# Reading a Nanobody Interface on a YqcI/YcgG Family Protein

The target was a YqcI/YcgG family protein from Halobacteria; the sequence shown may be one domain of it. The binder was a nanobody, a single antibody domain that reaches its target mainly through three loops, CDR1, CDR2 and CDR3. Residues were numbered sequentially along each chain, not by an antibody scheme.

Target sequence: MSVSHPRTREAIESAVEAGRLDGWEARRYRAFDETMTDEAPPFPCFFAVDAHETGDLRYLFAPDPTTDAGERTVAEGLAAYLEEAPDIASITSLVVFFEPPDRELSAAAYRDRFWDLLAGLRERDPEPWPDDVPSDPADPEWEFCFAGEPMFVVARAPCYERRRSRYTPHGLELTIQPRWVFDGLSPDTKAGEEARDRIRDRLADYDEIPPHPDIGDYGASGVHEWEQYVLPDTNDDRIDEFPVAPDDWTV

Starting binder sequence: EVQLVESGGGLVQPGGSLRLSCAASGRTSRIFAMGWFRQAPGQEREFVALILRVGGITDYSDSAKGRFTISRDNAKNTVYLQMNSLKPEDTGVYFCAASPRSERDIDYWGQGTQVTVSS

A model of the two together, with the target as the first chain:
């Protein structure tokens, strides 16, 4: 059945080889595969690179994110992924490729599409906000939740020129990781501290600008994980208020 | 399920060396970290060393630092503990351990291998 369910790397590659995958979907996957496998220099998140290599990622192709069909596809695919994820691997993510827009979009347009999508997912969530996660985005322990699960969400888009790690051609791309994936990488462990330091060092080599100040240390005052979801392409821009109005945000 | 099989234990003199091996089988993609714990007679099981499946990131107990080296062969799903400059205090049963989420939440244990350091 259709594109509404997350696929494995093997299934996508088989479909591409057989000519069964649609043109934009194949182009989006190939661009992602090139990013994950390029070694000059390698992509900063070595956990993502490894998960792609070992077949531990899942991939979803979705209609335009501004449409009901796009939101529904992500809501259904994310729910299916979250149910499956504990049985996939200790390090896993859902990668969402959206249908490319008809024309080139600004950074602000991609940021608005991203946050409108998250707000729409909240309206479609069949589960209430979890009792053990703060509902106020000003709380430093706030995380985006769906289907009772807290998670980390990162956007990549064609609008980035200097921040290569956030660049992808053609359209909006999300990487979604359940919170439990990070349990072994908390900042109060040596493993977590070393992993973060290595990723930060690799970011410095990969991007044409230093890491953004909002990629701050865990627990730092005034730093929230949602500030990292859609980074500006410059380091002198800062998003210091939650981007969705309270009236438009469902808890 | 994940199954862990240790080997390489034995009797050694103080100052000597041993290399422990632990082969993992089953759903090994669910392993976040593998490592070693040890238990001396009459004592609680204590952490020795760990290594993450990804990135080669390691951690050691204070007593292991500088003397023990943990390494991993991902192709074989096997973890090694090279123990050098062994002391009588290192005597105990060494257990291979695997965690799906963190270094502290061990879900899988091997049966253990005896290491005895004595003259």
């Amino acid at each position: 059945m259709s594109v509404s369910h997350p696929r494995t790397r093997e299934a996508i590659e088989s479909a591409v080889e057989a000519g069964r995958l649609d043109g934009w979907e194949a182009r989006r996957y190939r661009a992602f595969d090139e990013t994950m496998t390029d070694e000059a220099p390698p992509f900063p998140c070595f956990f993502a690179v490894d998960a792609h290599e070992t077949g531990d990622l899942r991939y979803l192709f979705a209609p335009d994110p501004t449409t009901d069909a796009g939101e529904r596809t992500v809501a259904e695919g994310l729910a299916a992924y979250l149910e499956e994820a504990p049985d996939i691997a200790s390090i896993t993510s859902l990668v969402v490729f959206f249908e490319p827009p008809d024309r080139e979009l600004s950074a602000a347009a991609y940021r608005d599409r991203f946050w409108d999508l998250l707000a729409g997912l909240r309206e479609r969530d069949p589960e209430p906000w979890p009792d053990d996660v703060p509902s106020d985005p000003a709380d430093p322990e706030w995380e985006f939740c769906f289907a009772g699960e807290p998670m980390f969400v990162v956007a990549r888009a064609p609008c980035y020129e200097r921040r290569r790690s956030r660049y992808t051609p053609h359209g909006l791309e999300l990487t979604i990781q359940p919170r439990w994936v990070f349990d072994g990488l908390s900042p109060d462990t040596k493993a977590g501290e070393e992993a973060r330091d290595r990723i930060r060092d690799r970011l410095a080599d990969y991007d044409e600008i230093p890491p953004h100040p909002d990629i701050g240390d865990y627990g730092a005052s005034g730093v929230h994980e949602w500030e990292q979801y859609v980074l500006p392409d410059t380091n002198d821009d800062r998003i210091d208020e939650f981007p969705v109005a309270p009236d438009d945000w469902t808890v | 399920e994940v199954q862990l099989v240790e080997s390489g234990g034995g009797l050694v003199q103080p100052g000597g060396s041993l290399r422990l091996s632990c082969a993992a089988s089953g759903r090994t993609s669910r392993i976040f970290a593998m490592g070693w714990f040890r238990q001396a007679p009459g004592q609680e099981r204590e952490f020795v060393a760990l290594i993450l499946r990804v990135g080669g990131i390691t951690d050691y107990s204070d007593s292991a630092k500088g003397r023990f080296t943990i390494s991993r062969d991902n192709a074989k799903n096997t973890v090694y503990l090279q123990m050098n400059s062994l002391k009588p205090e290192d005597t105990g049963v060494y257990f291979c351990a695997a965690s799906p989420r963190s270094e502290r939440d061990i879900d899988y244990w091997g049966q253990g291998t005896q290491v005895t350091v004595s003259s």

Every structure and every binding outcome described here was computed, not measured in a laboratory.

## The site and the starting contacts

The target's site combined helices and loops. The helices offered a greasy patch (Phe46, Phe47, Ala191, Ala195) edged with charge: Asp50, Asp87 and Glu194 were acidic, Lys190 and Arg198 basic. The loops added Asp56, the stretch Ala89 to Ile91, and Asp183 to Leu185.

In the starting model, CDR1 lay along the 87 to 91 stretch, where the binder's Arg30 formed a salt bridge with Asp87 and its Phe32 packed against Ile91, Gly184 and Leu185. CDR2 covered the helices: Ile57 sat in the greasy patch, and Arg53 paired with Asp50 and Asp56. CDR3 met the 183 to 185 loop through Arg101. In what follows, "the template" means the best design so far, and each variant was compared with it.

## CDR1 beside Asp87

The first mutation was R30I, in CDR1. The R30I variant was predicted to be a stronger binder than the template, and it became the new template. Arg30 had held a salt bridge with the target's Asp87. Ile30 gave that up for light contact with Pro86, Asp87, Ala89 and Ser90. The contacts alone do not explain the gain. One possible inference is that stripping water from a charged arginine had cost more than its salt bridge returned.

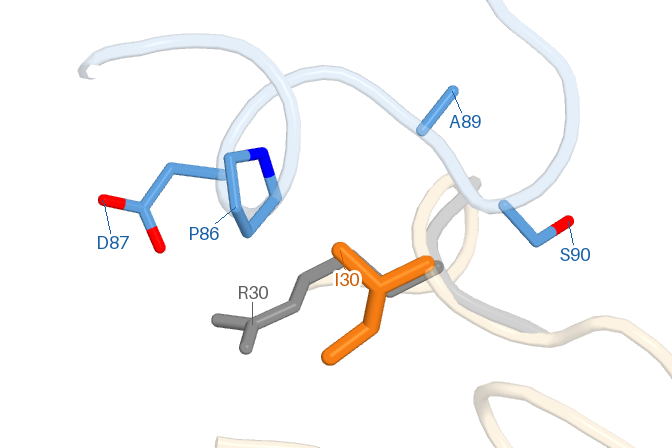
Close-up of R30I, with the old side chain in gray, the new one in orange and the target's Pro86, Asp87, Ala89 and Ser90 in blue. Dashes in these pictures mark polar contacts in a single prediction; a bond that most other predictions lack is treated as absent in the text.

## CDR2 on the helices, with its CDR3 and CDR1 neighbors

The next variant joined a CDR2 mutation to a CDR3 mutation, I57L + R101L. The binder bearing them was predicted to underperform the template by a large margin, so the template stayed as it was. Ile57 had packed against Phe46, Ala191, Glu194 and Ala195. Leu57 kept the last two and reached Arg198, but lost Phe46 and Ala191. At 101, a hydrogen bond between the binder's backbone and that of Gly184 disappeared, leaving only a slight touch. Phe32 gained packing on Ser90. The loss probably reflects poorer filling of the greasy patch, the missing backbone bond, or both; the pair cannot be separated.

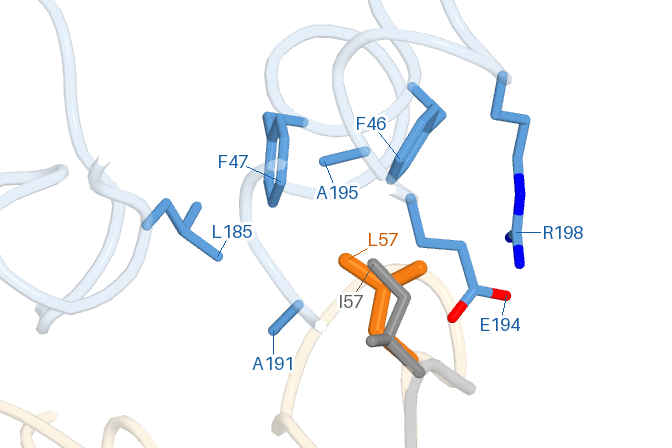
Close-up of I57L, with the target's Phe46, Phe47, Leu185, Ala191, Glu194, Ala195 and Arg198.

Position 57 changed again in S29N + I57F, this time alongside a CDR1 residue. These mutations were modelled as rendering the binder more potent than the template, and both were carried forward. Ser29 had used its side chain to hydrogen-bond the backbone of Ile88; Asn29 bonded to Asp56 instead, while keeping its packing on Ala89 and its backbone-to-backbone bond with Ser90. Phe57 kept all of isoleucine's contacts and added Arg198. Elsewhere, Arg53 gained a hydrogen bond to Ser90 and Phe32 lost Ile91. The larger aromatic ring at 57 plausibly covered the patch more fully, though asparagine's share of the gain is unknown.

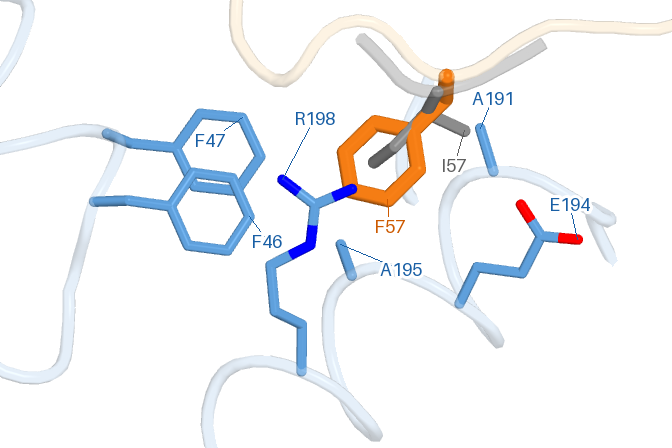
Close-up of I57F, with the target's Phe46, Ala191, Glu194, Ala195, Arg198 and Phe47.

## The start of CDR1 and the tip of CDR3

R27V altered the beginning of CDR1. The R27V variant was predicted to be a far weaker binder than the template, which therefore stood. Arg27 had gripped Asp87 in several ways: a salt bridge, packing, and a side-chain hydrogen bond to its backbone. The model gave no reliable placement for the valine variant, so its contacts cannot be read. Still, valine has no charge with which to answer Asp87, and that is a reasonable inference for the drop.

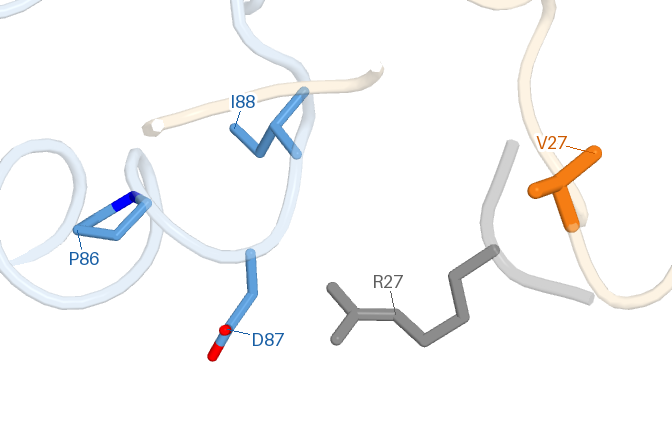
Close-up of R27V, with the target's Pro86, Asp87 and Ile88.

The following variant carried M34T + S102T, one mutation in CDR1 and one in CDR3. The binder bearing this pair was predicted to outperform the template, and it took the template's place. Residue 34 made no lasting contact with the target as methionine or as threonine. Residue 102 did change: Ser102 had only grazed Gly184, whereas Thr102 packed against both Asp183 and Gly184. Threonine's additional methyl group may account for that closer fit, but a contribution from M34T cannot be excluded.

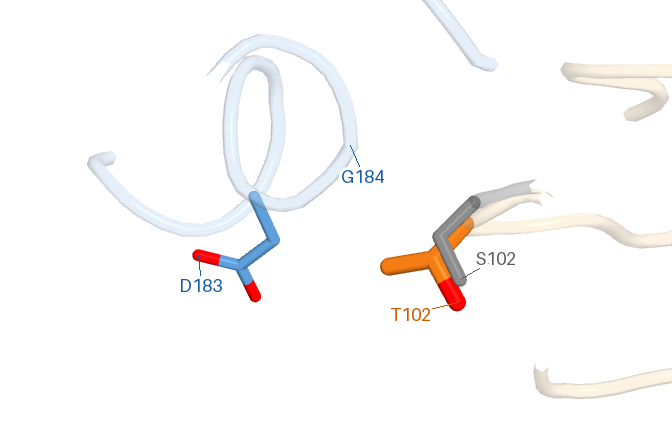
Close-up of S102T, with the target's Asp183 and Gly184.

## The middle of CDR2 and the base of CDR3

L52V shortened a CDR2 side chain. The mutation was expected to leave the binder about as potent as the template, and it was not carried forward. Leu52 had made light contact with Leu185 and Ala191; Val52 kept only the touch on Ala191. Two salt bridges also vanished from the model, Arg53 with Asp56 and Asp59 with Lys190. Those losses would suggest weaker binding, so the contacts do not explain the even result.

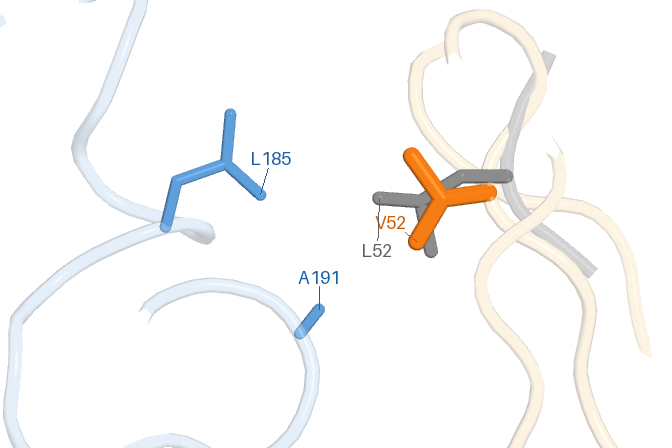
Close-up of L52V, with the target's Leu185 and Ala191.

S99G fell in CDR3, away from the target. The S99G variant was predicted to be a weaker binder than the template, which was retained. Neither serine nor glycine at 99 made a steady contact. At a distance, Asn29 gained a hydrogen bond from its backbone to Ser90, and Arg27 lost its packing on Asp87. These small shifts do not settle the matter. Glycine's greater flexibility may have loosened the loop.

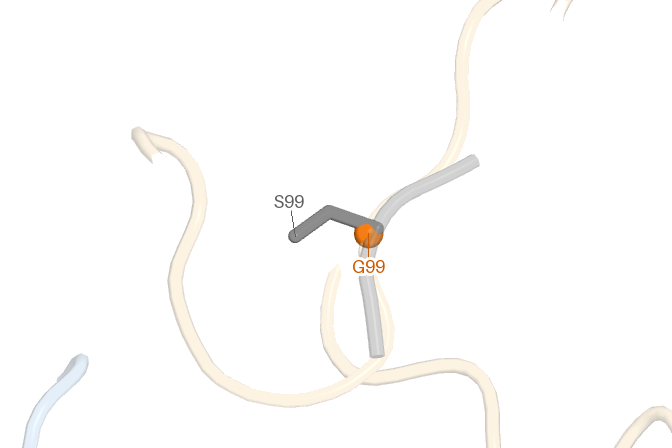
Close-up of S99G, where no target residue lies close enough to be drawn.

## CDR1 and CDR2 over the shared surface

F32I replaced an aromatic CDR1 side chain with a branched aliphatic one. The binder bearing F32I was predicted to underperform the template badly, and the template was kept. Phe32 had packed against Gly184 and Leu185; Ile32 held both and added Ile91. Around it, Arg53 exchanged its Asp56 salt bridge for one with Asp50 and lost its bond to Ser90, while Arg27 lost packing on Asp87. Asn29 gained a backbone bond to Ser90, and Val54 gained Phe46. Such a mixed tally does not explain so large a drop, though the loss of the flat aromatic ring may have mattered.

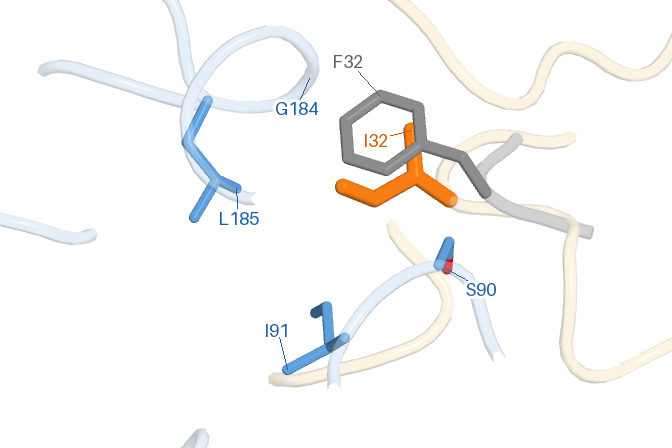
Close-up of F32I, with the target's Ser90, Ile91, Gly184 and Leu185.

N29R + F57I changed CDR1 and CDR2 together. The pair was modelled as making the binder much less potent than the template, so neither mutation was kept. Arg29 formed a salt bridge with Asp56 in place of asparagine's hydrogen bond, retained Ala89 and the backbone pairing with Ser90, and gained a further backbone bond there. Ile57 kept Phe46, Ala191, Glu194 and Ala195 but lost Arg198. Arg27 lost its packing on Asp87 and its bond to that residue's backbone, and the bridge from Asp59 to Lys190 was gone. The smaller side chain at 57 may have contributed, but the effects of the two mutations remain entangled.

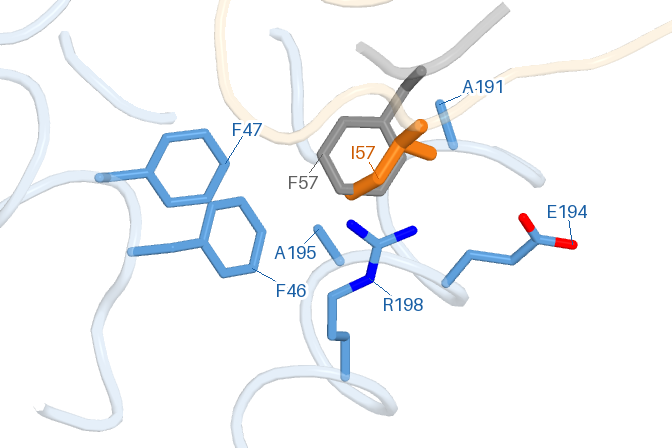
Close-up of F57I, with the target's Phe46, Phe47, Ala191, Glu194, Ala195 and Arg198.

I30D returned a charge to position 30, now a negative one. The I30D variant was predicted to be a far weaker binder than the template, which remained in place. Ile30 had packed on Asp87. No dependable pose emerged for Asp30, so its contacts are unknown, but an acid placed beside the acidic Asp87 would be expected to be repelled.

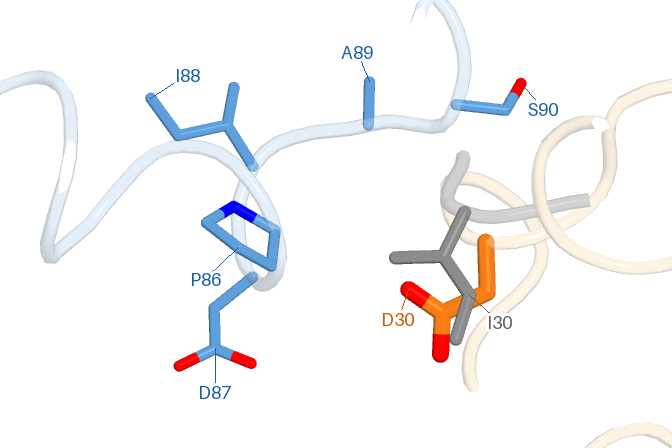
Close-up of I30D, with the target's Pro86, Asp87, Ile88, Ala89 and Ser90.

N29M + T102R paired CDR1 with CDR3. The binder bearing both was predicted to fall far behind the template, and the template did not change. Asn29 had bonded to Asp56 and Ser90 and packed on Ala89, while Thr102 had packed on Asp183 and Gly184. The variant's placement was too uncertain to show what replaced those contacts. Methionine's side chain is poorly suited to hydrogen bonding with Asp56, which may be part of the cause, but the long arginine at 102 could matter equally.

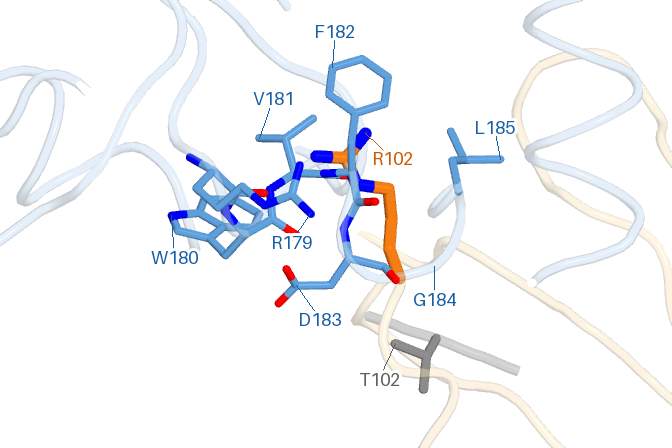
Close-up of T102R, laid onto the pose of the earlier design, with the target's Arg179, Trp180, Val181, Phe182, Asp183, Gly184 and Leu185.

## CDR1 along the 89 to 91 loop

I31L exchanged two greasy side chains of similar size. The mutation was predicted to render the binder about equally potent, and the template was left unchanged. Residue 31 held Ser90 through a hydrogen bond from its own backbone, and that bond was present with either side chain. This probably explains the tolerance.

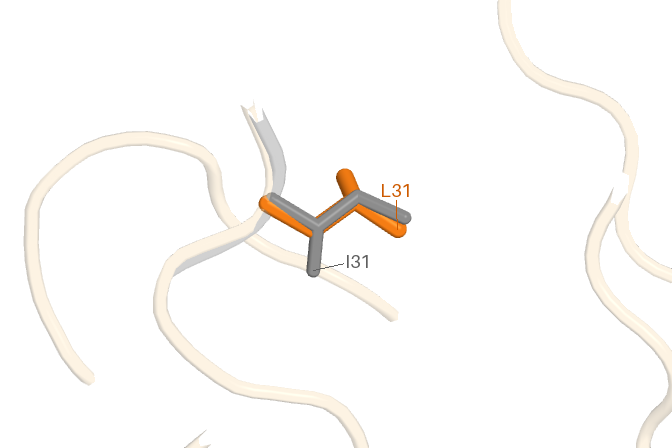
Close-up of I31L, where no target residue lies close enough to be drawn.

N29Q + F32L altered two CDR1 residues at once. This variant was predicted to be a weaker binder than the template, and it was set aside. Gln29 lost the bond to Asp56, though it kept Ala89 and the backbone pairing with Ser90 and added another backbone bond to Ser90. Leu32 held Leu185 but lost Gly184. In CDR2, Leu52 gained packing on Ala191, Arg53 shifted its salt bridge from Asp56 to Asp50, Val54 traded Ile91 for Phe46, and Asp59 lost Lys190. Losing the aromatic ring at 32 may have hurt, but glutamine's part cannot be isolated.

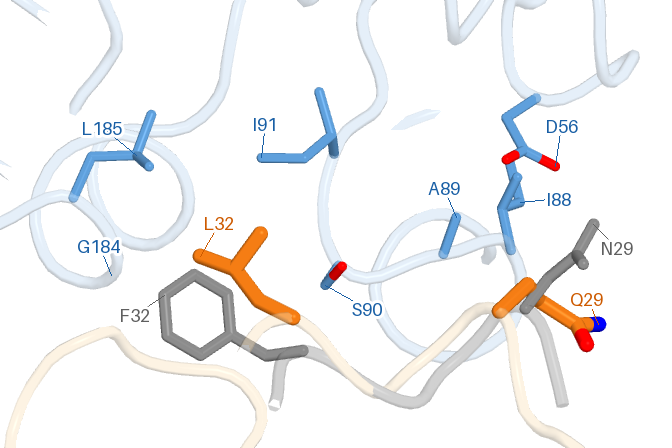
Close-up of N29Q and F32L, with the target's Asp56, Ile88, Ala89, Ser90, Ile91, Gly184 and Leu185.

## The turn of CDR2

R53Y + G55E changed two residues in the CDR2 turn. The binder bearing them was predicted to underperform the template by a wide margin, and neither was adopted. Arg53 had joined Asp56 in a salt bridge and hydrogen-bonded to Ser90, while Gly55 had used its backbone to bond Arg198. The variant had no trustworthy pose. Tyrosine cannot supply arginine's positive charge opposite Asp56, a likely factor, though the bulk and charge of Glu55 may also have interfered.

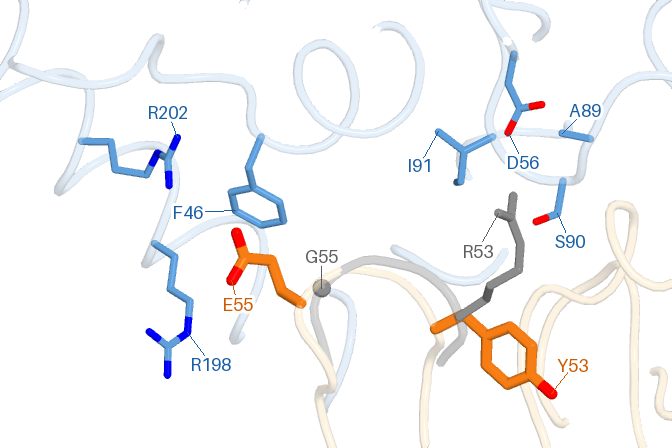
Close-up of G55E and R53Y, with the target's Phe46, Asp56, Ala89, Ser90, Ile91, Arg198 and Arg202.

## The best design

The best design overall was the template that had stood since M34T + S102T. It carried S29N, R30I, M34T, I57F and S102T, and was predicted to bind far better than the starting binder.

Best binder sequence: EVQLVESGGGLVQPGGSLRLSCAASGRTNIIFATGWFRQAPGQEREFVALILRVGGFTDYSDSAKGRFTISRDNAKNTVYLQMNSLKPEDTGVYFCAASPRTERDIDYWGQGTQVTVSS

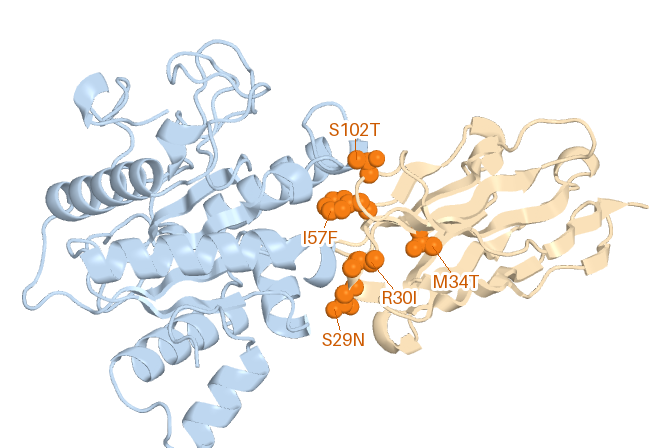
The whole final complex, with the target in pale blue, the binder in pale orange and the side chains that differ from the start as orange spheres.

## What this target wants from a binder

The predictions favored a broad aromatic side chain at 57, over the patch formed by Phe46, Ala191 and Ala195 and out to Arg198. Phenylalanine appeared in the improved pair, while leucine and isoleucine appeared in weaker ones, always with a second mutation present. At 32, phenylalanine was also favored: isoleucine alone was much worse, and leucine was worse in company.

Beside Asp87, the predictions favored one positive charge, Arg27, with a greasy Ile30 next to it; an acid at 30 is best avoided. Asn29 suited the space between Asp56 and Ser90. Arginine, methionine and glutamine there all appeared in weaker variants, but never alone. Arg53 and Gly55 are best kept together, since their separate roles were not tested. In CDR3, a small Thr102 looked preferable to a long, charged side chain, again with doubt because its partners changed too, and Ser99 was better left in place.

Positions 31 and 52 were more forgiving of a similar greasy side chain. The broader lesson is that counting contacts was not enough: R30I was predicted to improve binding despite losing a salt bridge, and F32I to weaken it despite gaining a packing partner.